Designing a minibinder against Phytophthora elicitin

The target was elicitin from Phytophthora: MRVTTAILISFAATVSAQELCDSSVSDPIVATLDNSALFSNCATAEIRVQTRVSSLFDVLQFTAKDLTIFCRASGCLSPVRDLVASIPPNCLIKYHGSNHNLSKEVTAIHDECMESNTAARKAAEDDMARYFLDI

The starting binder was: SVFGMTKKMYKKLLKYVKKNKITEKELEKLIYKEFKEMLKDPEFFEYVVANPENLKLVAETIGIYAEELVKEIKKN

Predicted structure:
């Protein structure tokens, strides 16, 4: 099936929805995202996959399993929370060769971390109750 | 530290048991309540969820403290 014509119609509608951030806004953000200092406190013993996290780009490449481990460390999650607060939400930023809604992507990472950590805490509570207590 | 927190829980509950007559069932509920509060601490949470052996070690430590607290209950 060849769908080239349908793509053109969809592209026109998409272009009207989003534009690039001004370079004076996006350039400092991109420099921060790839600065090795951003995740310098993220290398905890819980990251057994032995992935050194040196940039947001590394986090964007994680599998669900690796992301779950990443989320458990407060040194990893704190920079994500800071990025949610600092990245403008209504424009695209060119990052590693593609235009990204980085605000949306970082918010999705943060929300997934919150959900995963809540589930892990609940599981620990349930395991403790089963192991020692008849509650 | 993680095991410093469990020791603080033990000392807190030991004082409580010496001052109050409580049942073993009431003690169980207090211990579980304290464990849930400790899970709110990031260091404790990270340790407990890192692997199953860490939760098991915490549970074994709490179990030893619980046995000592039951002995104290039975003295009264």
């Amino acid at each position: 099936m060849r769908v080239t014509t349908a793509i053109l119609i969809s592209f026109a509608a998409t272009v009207s929805a989003q534009e690039l951030c001004d370079s004076s806004v996006s350039d400092p953000i991109v420099a921060t995202l790839d600065n090795s200092a951003l995740f310098s406190n993220c290398a905890t013993a819980e990251i057994r996959v032995q992935t050194r996290v040196s940039s947001l780009f590394d986090v964007l490449q994680f599998t669900a399993k690796d992301l779950t481990i990443f989320c458990r460390a407060s040194g990893c999650l704190s920079p994500v929370r800071d990025l949610v607060a600092s990245i403008p939400p209504n424009c695209l930023i060119k990052y590693h060769g593609s235009n990204h809604n980085l605000s949306k992507e970082v918010t999705a990472i943060h929300d997934e971390c919150m959900e995963s950590n809540t589930a892990a805490r609940k599981a620990a509570e349930d395991d403790m109750a089963r192991y020692f207590l008849d509650i | 530290s993680v095991f410093g927190m469990t020791k603080k829980m033990y000392k807190k509950l030991l004082k409580y048991v010496k001052k109050n007559k409580i049942t073993e069932k009431e003690l169980e509920k207090l211990i579980y309540k304290e464990f849930k509060e400790m899970l709110k601490d990031p260091e404790f949470f990270e340790y407990v969820v890192a692997n199953p052996e860490n939760l098991k070690l915490v549970a074994e430590t709490i179990g030893i403290y619980a046995e000592e607290l039951v002995k104290e209950i039975k003295k009264n």

All structures and effects on binding described here were computed, and none was measured.

The first mutant, F35H/E46R, was predicted to render the binder far less sticky than the starting design, which served as the reference. In that design, F35 in binder helix 2 lay against target M128, while binder E46 in helix 3 touched target A73 and hydrogen-bonded to S74. The mutant could not be placed reliably on the target. Histidine is a more polar partner for methionine, and arginine put a positive charge near target R72, so either swap may have been responsible.

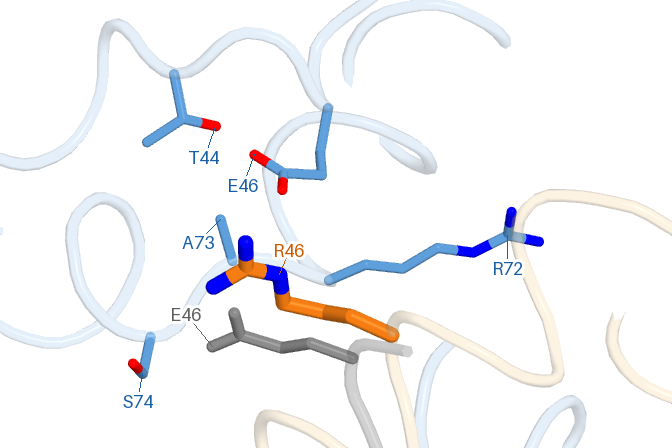
Binder swap E46R near target R72, A73 and S74, with the old side chain in gray, the new one in orange and target residues in blue. Dashes in these pictures mark polar contacts in a single prediction; the description keeps to bonds found in a majority of the models.

Consider F35W/F45L, which tended to worsen predicted binding greatly. F45, in binder helix 3, had rested on target N117, A120 and R121, and the mutant had no dependable bound position. Both swaps kept hydrophobic character, but tryptophan enlarged the ring beside target M128 and leucine removed the flat face at position 45. This suggested that shape mattered as well as greasiness.

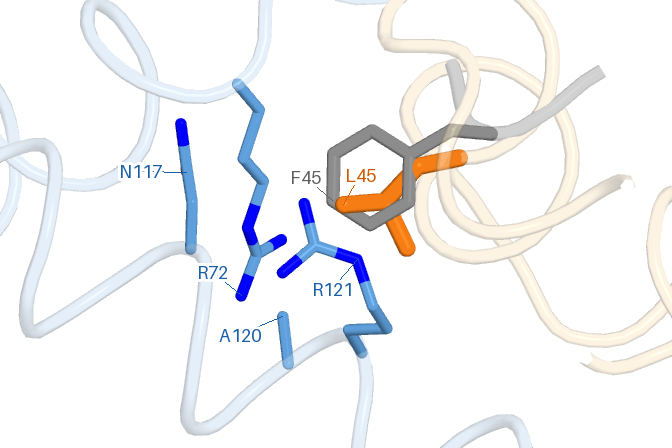
Binder swap F45L with target R72, N117, A120 and R121.

Relative to the reference, F45G/V49A was predicted to bind far worse. V49, also in binder helix 3, had touched target R72 and A120 and made a backbone hydrogen bond to R72. No convincing complex emerged. Both swaps removed nonpolar surface from the same patch, and glycine may also have loosened the helix.

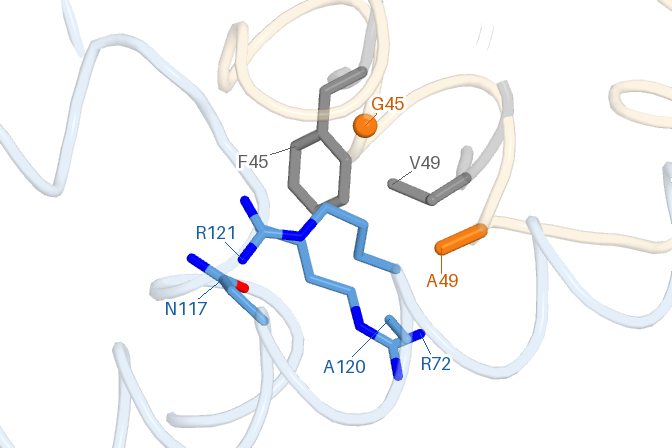
Binder swaps V49A and F45G with target R72, N117, A120 and R121.

If tested, Y32W/L39E would be expected to come out behind the reference. In binder helix 2, Y32 had contacted target E125, A129 and L133 and hydrogen-bonded to the E125 backbone. Tryptophan reached M128 and F132 but gave up L133 and that bond. Binder L39, further along the helix, had covered target R121, A124 and E125, whereas glutamate lost A124 and sat close to the like charge of E125. That repulsion plausibly hurt, and fresh contacts from binder F45, L55 and K56 did not rescue the mutant.

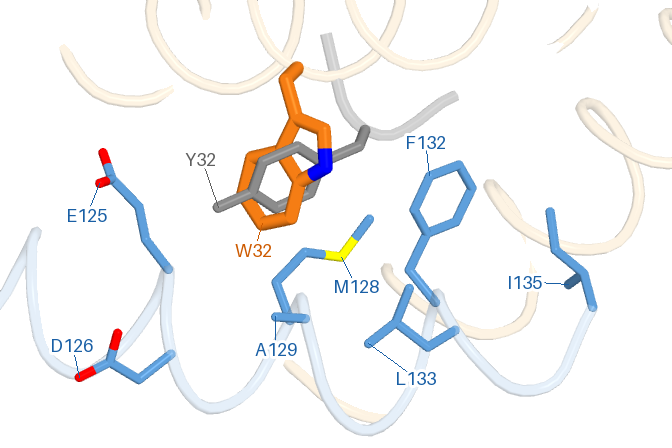
Binder swap Y32W with target E125, M128, A129, F132 and L133.

V49P/E60R rendered the binder far less sticky in the prediction, and its placement became uncertain. E60, in binder helix 4, had made no lasting contact with the target, while V49 had sat against target R72 and A120. Proline lacks the amide hydrogen that a helix needs and could have distorted this part of helix 3, although the charge reversal at position 60 could not be excluded.

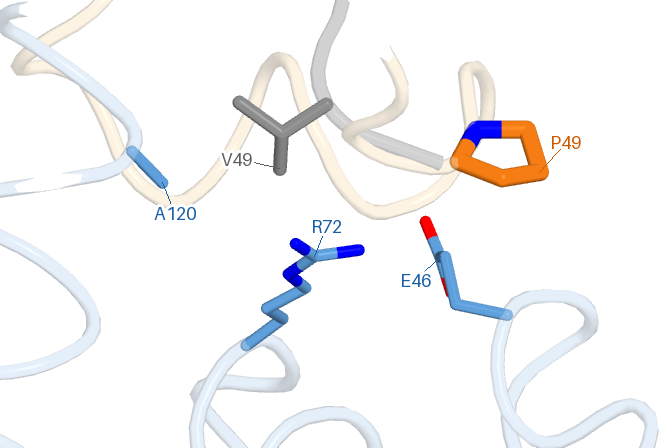
Binder swap V49P, laid onto the earlier design's pose, with target E46, R72 and A120.

Next came Y47F/A50N, which tended to leave predicted binding alone. Both positions lay in binder helix 3. Neither tyrosine nor phenylalanine at 47 engaged the target steadily. Binder A50 had only grazed target E46, and asparagine similarly grazed target A45 and R72. These side chains apparently had little binding to lose, and the reference was kept.

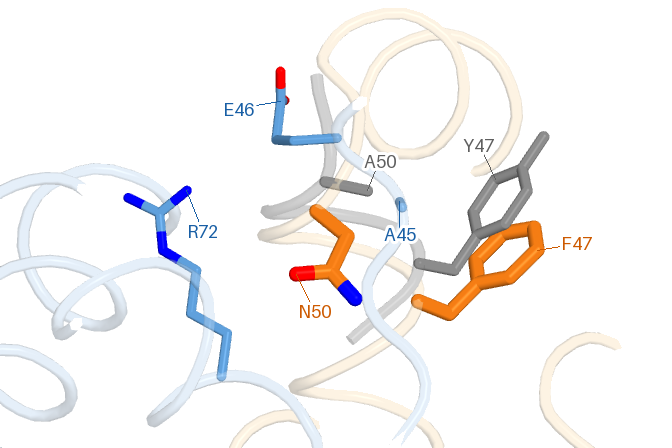
Binder swaps A50N and Y47F with target A45, E46 and R72.

Compared with the reference, L39F/Y47K was computed to bind far worse, with no trustworthy arrangement of the two proteins. Binder L39 had fitted against target R121, A124 and E125, where a rigid ring may have been hard to accommodate. Y47 had no regular partner on the target, but replacing it with lysine could have disturbed the binder's own fold.

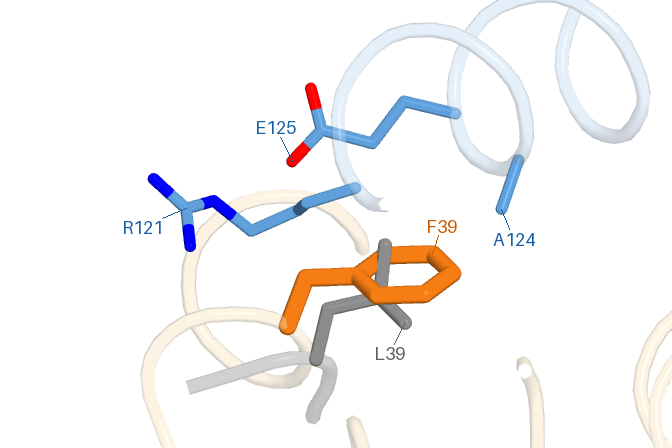
Binder swap L39F with target R121, A124 and E125.

In a test, K36Y/V49Y would be expected to fall far behind the reference. K36, in binder helix 2, had lain against target E125, and tyrosine removed a positive charge from beside that acid. At binder position 49, a large ring replaced the compact valine next to target R72 and A120. Crowding there was a reasonable guess, but the modelled complex was too uncertain to show it.

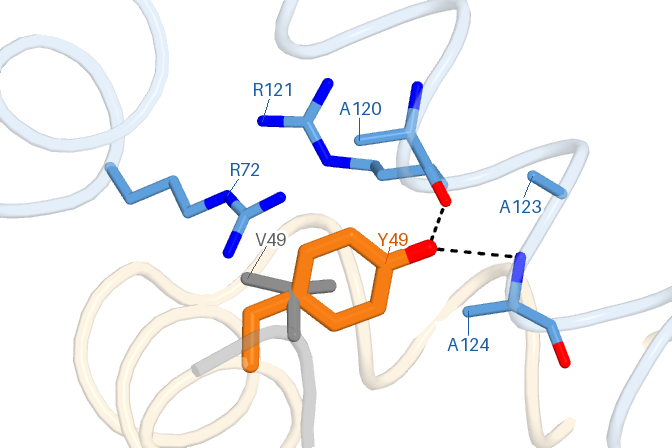
Binder swap V49Y with target R72, A120, R121 and A124.

E28Q/A50G left the binder about as sticky as before in the prediction. E28, in binder helix 2, had touched target L133, and the similarly shaped glutamine did the same, suggesting that this contact needed no negative charge. Glycine at binder position 50 merely brushed target R72. The backbone hydrogen bond from binder V49 to R72 disappeared without evident cost, and the reference stayed unchanged.

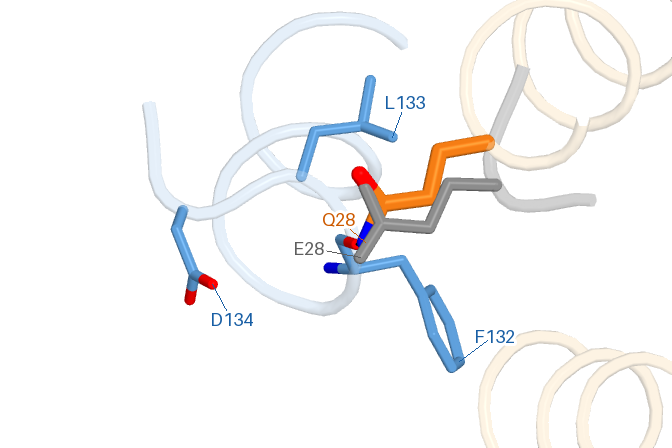
Binder swap E28Q with target F132, L133 and D134.

Now take F35D/F45A, which tended to worsen predicted binding greatly and gave no reliable docking. Aspartate put a charge where binder F35 had met the nonpolar target M128. Alanine left only a methyl group where binder F45 had spanned target N117, A120 and R121. Losing both rings probably stripped away much of the buried surface, though their separate contributions remained unknown.

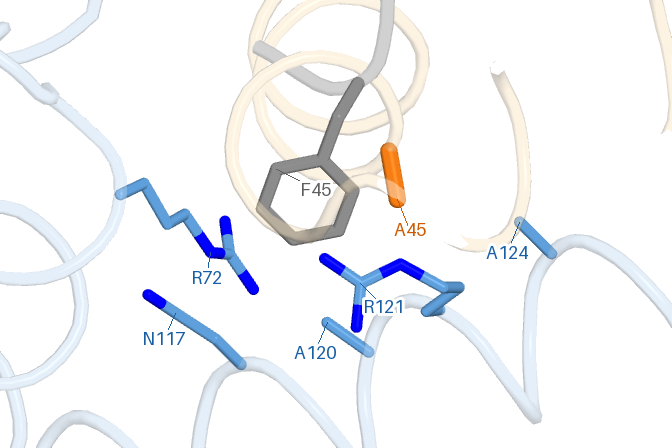
Binder swap F45A, laid onto the earlier design's pose, with target R72, N117, A120, R121 and A124.

Relative to the reference, E28K/L39P was expected to bind far worse. Lysine at binder position 28 lost the contact with target L133 and only skimmed F132 and I135. Proline at 39 touched target E125 and M128 and made a backbone hydrogen bond to R121, but no longer covered A124. Meanwhile binder Y32 and K36 both lost their hold on target E125. Despite new contacts with M128 and F132, the pattern suggested that proline had unsettled the seating of helix 2.

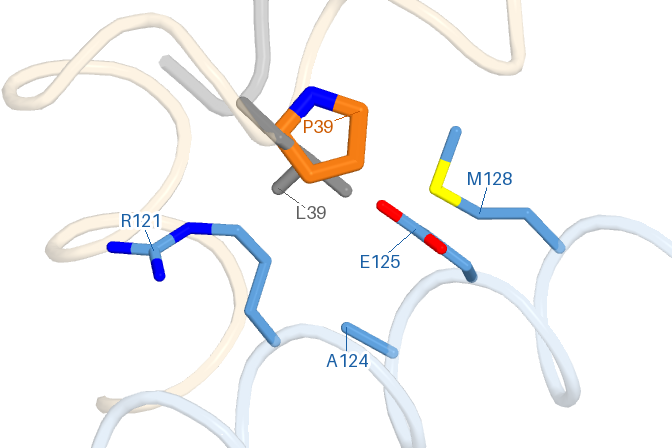
Binder swap L39P with target R121, A124, E125 and M128.

Put to the test, F45I/K56F would be expected to finish far behind the reference. K56, in binder helix 4, had scarcely reached target Y131, and the mutant offered no credible complex in which to judge the new ring. At binder position 45, branched isoleucine may have been unable to reproduce the broad contact with target N117, A120 and R121. That reading agreed with the earlier leucine, glycine and alanine mutants, although each had carried a second swap.

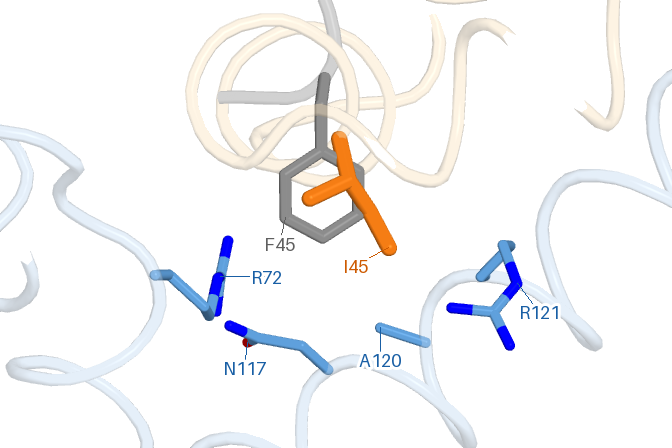
Binder swap F45I with target R72, N117, A120 and R121.

V48M/A59G was predicted to make the binder no more or less sticky. V48, in binder helix 3, had just brushed target A124, and methionine found no steady partner. A59, in binder helix 4, had rested on target M128 and Y131, while glycine only grazed M128 and F132. Binder Y32 also lost its hydrogen bond to the target E125 backbone. Neither that bond nor the alanine methyl seemed essential, and the reference was retained.

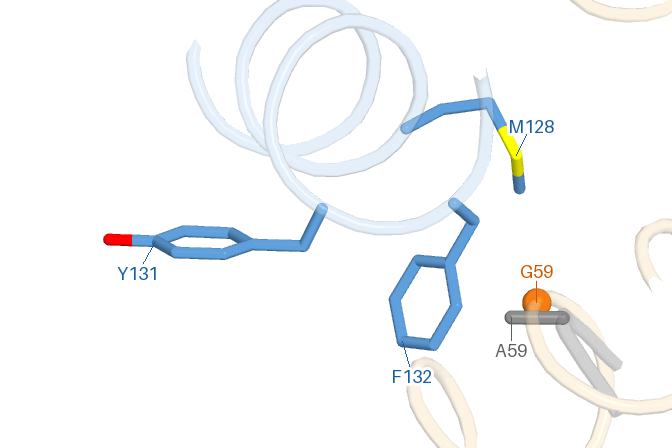
Binder swap A59G with target M128, Y131 and F132.

Consider V49T/A59R, which tended to improve predicted binding. Arginine at binder position 59 kept the contacts with target M128 and Y131 and added a salt bridge to D127. Its long aliphatic stem and charged tip suited a nonpolar patch bordered by an acid. Threonine at 49, close to valine in shape, stayed on target A120 and hydrogen-bonded to R72.

Elsewhere, binder E28, Y32 and F35 gained contacts with target F132, M128 and A124, respectively, while Y32 lost its hydrogen bond and F45 left A120. The benefit could not be assigned to either swap alone. Both were carried forward, and this mutant became the reference.

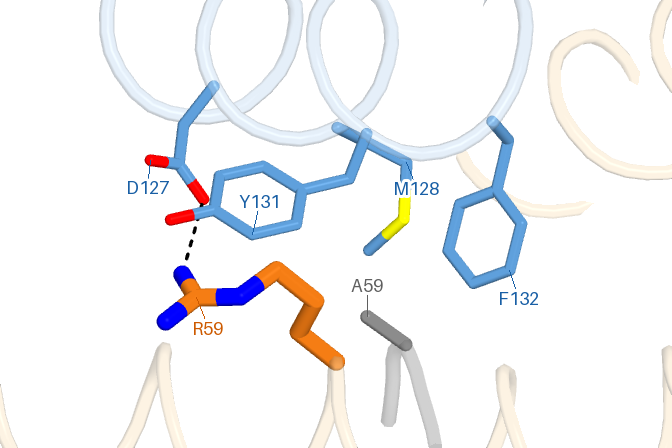
Binder swap A59R with target D127, M128, Y131 and F132.

Against this new reference, V48E/A66M was predicted to bind worse. Binder position 48 still only grazed target A124, and methionine at 66, in helix 4, touched target F132 as alanine had. Binder F45 even regained target A120. The contacts did not explain the decline.

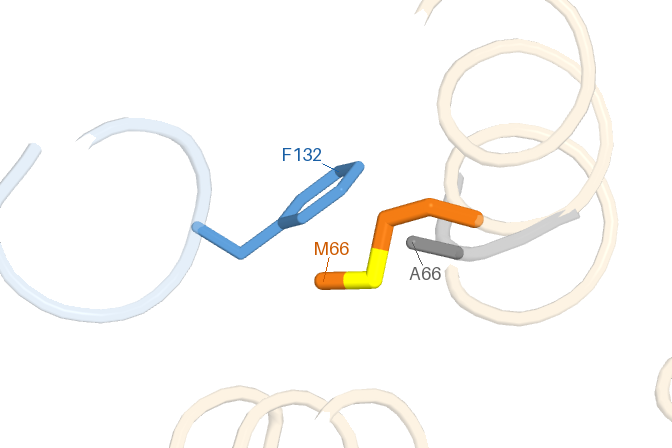
Binder swap A66M with target F132.

If tested, F35L/L39T would be expected to trail the reference. Leucine at binder position 35 kept target M128 but exchanged A124 for A129. Threonine at 39 also left A124, while hydrogen-bonding to target E125 and, through its backbone, to R121. The binder shifted, bringing Y32 from target M128 to D126 and separating R59 from target Y131. The added hydrogen bonds apparently could not replace the original nonpolar fit.

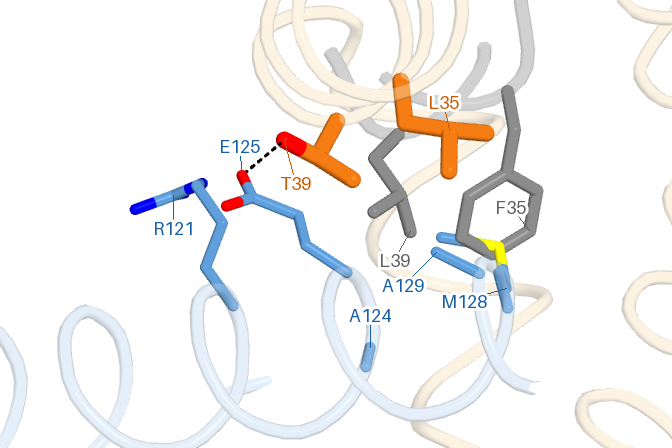
Binder swaps L39T and F35L with target R121, A124, E125, M128 and A129.

L39M/T49D rendered the binder far less sticky in the prediction. Methionine at binder position 39 lost target A124 and E125, instead touching R121 and forming a backbone hydrogen bond to it. Aspartate at 49 made a salt bridge with target R72 but lost A120. Binder Y32 also left target M128, and binder E46 left R72. An attractive charge pair was thus no guarantee, perhaps because both swaps surrendered close packing against the target helix.

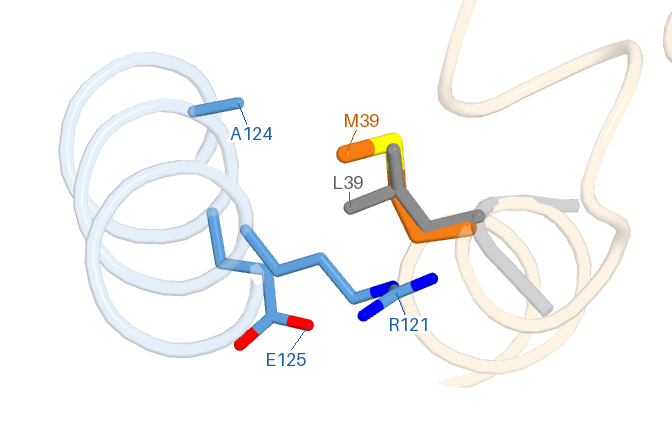
Binder swap L39M with target R121, A124 and E125.

Consider also E28N/A50S, which tended to improve predicted binding. Binder E28 had touched target F132, L133 and I135. The shorter asparagine kept only F132 but hydrogen-bonded to its backbone. Serine at binder position 50 just brushed target R72, where alanine had brushed A45, and binder A66 lost contact with F132. The new hydrogen bond was the likelier explanation, since the equally neutral but longer glutamine had brought neither that bond nor a gain, though N28 was never tried alone. Both swaps were kept.

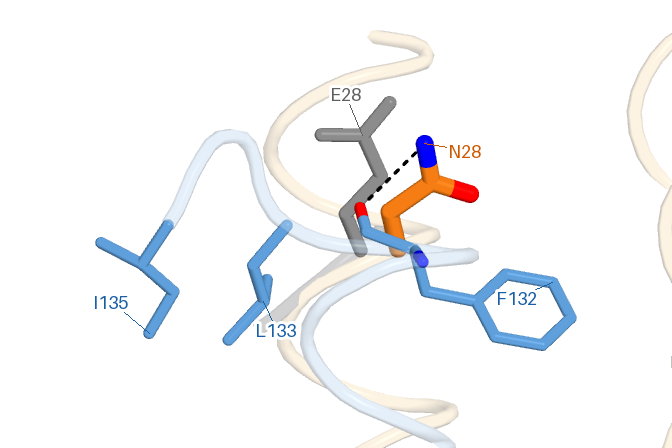
Binder swap E28N with target F132, L133 and I135.

The best design overall was therefore E28N/V49T/A50S/A59R, predicted with a confident interface to bind far better than the start. Its sequence was: SVFGMTKKMYKKLLKYVKKNKITEKELNKLIYKEFKEMLKDPEFFEYVTSNPENLKLVRETIGIYAEELVKEIKKN

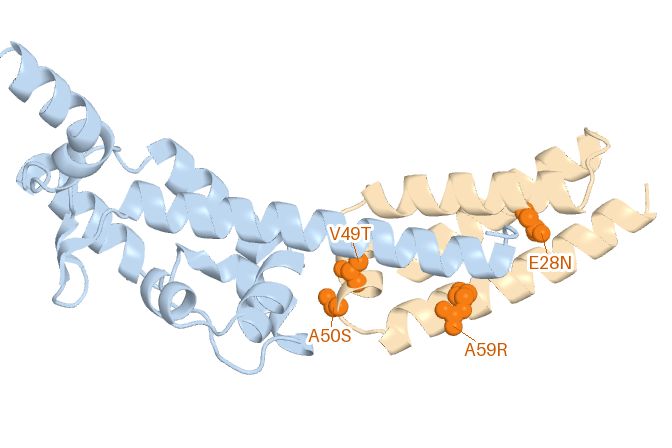
The whole final complex, with the target in pale blue, the binder in pale orange and side chains that differ from the start as orange spheres.

The predictions favored a binder that covered the target helix from N117 to F132 with closely fitting, largely nonpolar side chains. They favored phenylalanine at binder position 35 against target A124 and M128, phenylalanine at 45 against R72, N117 and R121, and leucine at 39 against E125. Every mutant that altered one of these fared worse, though always with another swap present. Binder Y32 covered target E125, M128, A129 and L133, with support from K36 on E125, L55 on D127, E46 on R72 and A73, and I31 and I62 on F132.

Around that core, the predictions favored arginine at binder position 59 to pair with target D127, asparagine at 28 to meet the F132 backbone, and a compact, branched residue at 49 against A120. The hydrogen bond from T49 to target R72 was not a steady feature of the final model, so shape may have mattered more there. Binder position 50 tolerated several small residues. The predictions argued against proline in the contacting helices, an acid facing target E125, bulky rings at binder positions 39 and 49, and trading a snug nonpolar contact for an extra hydrogen bond or salt bridge.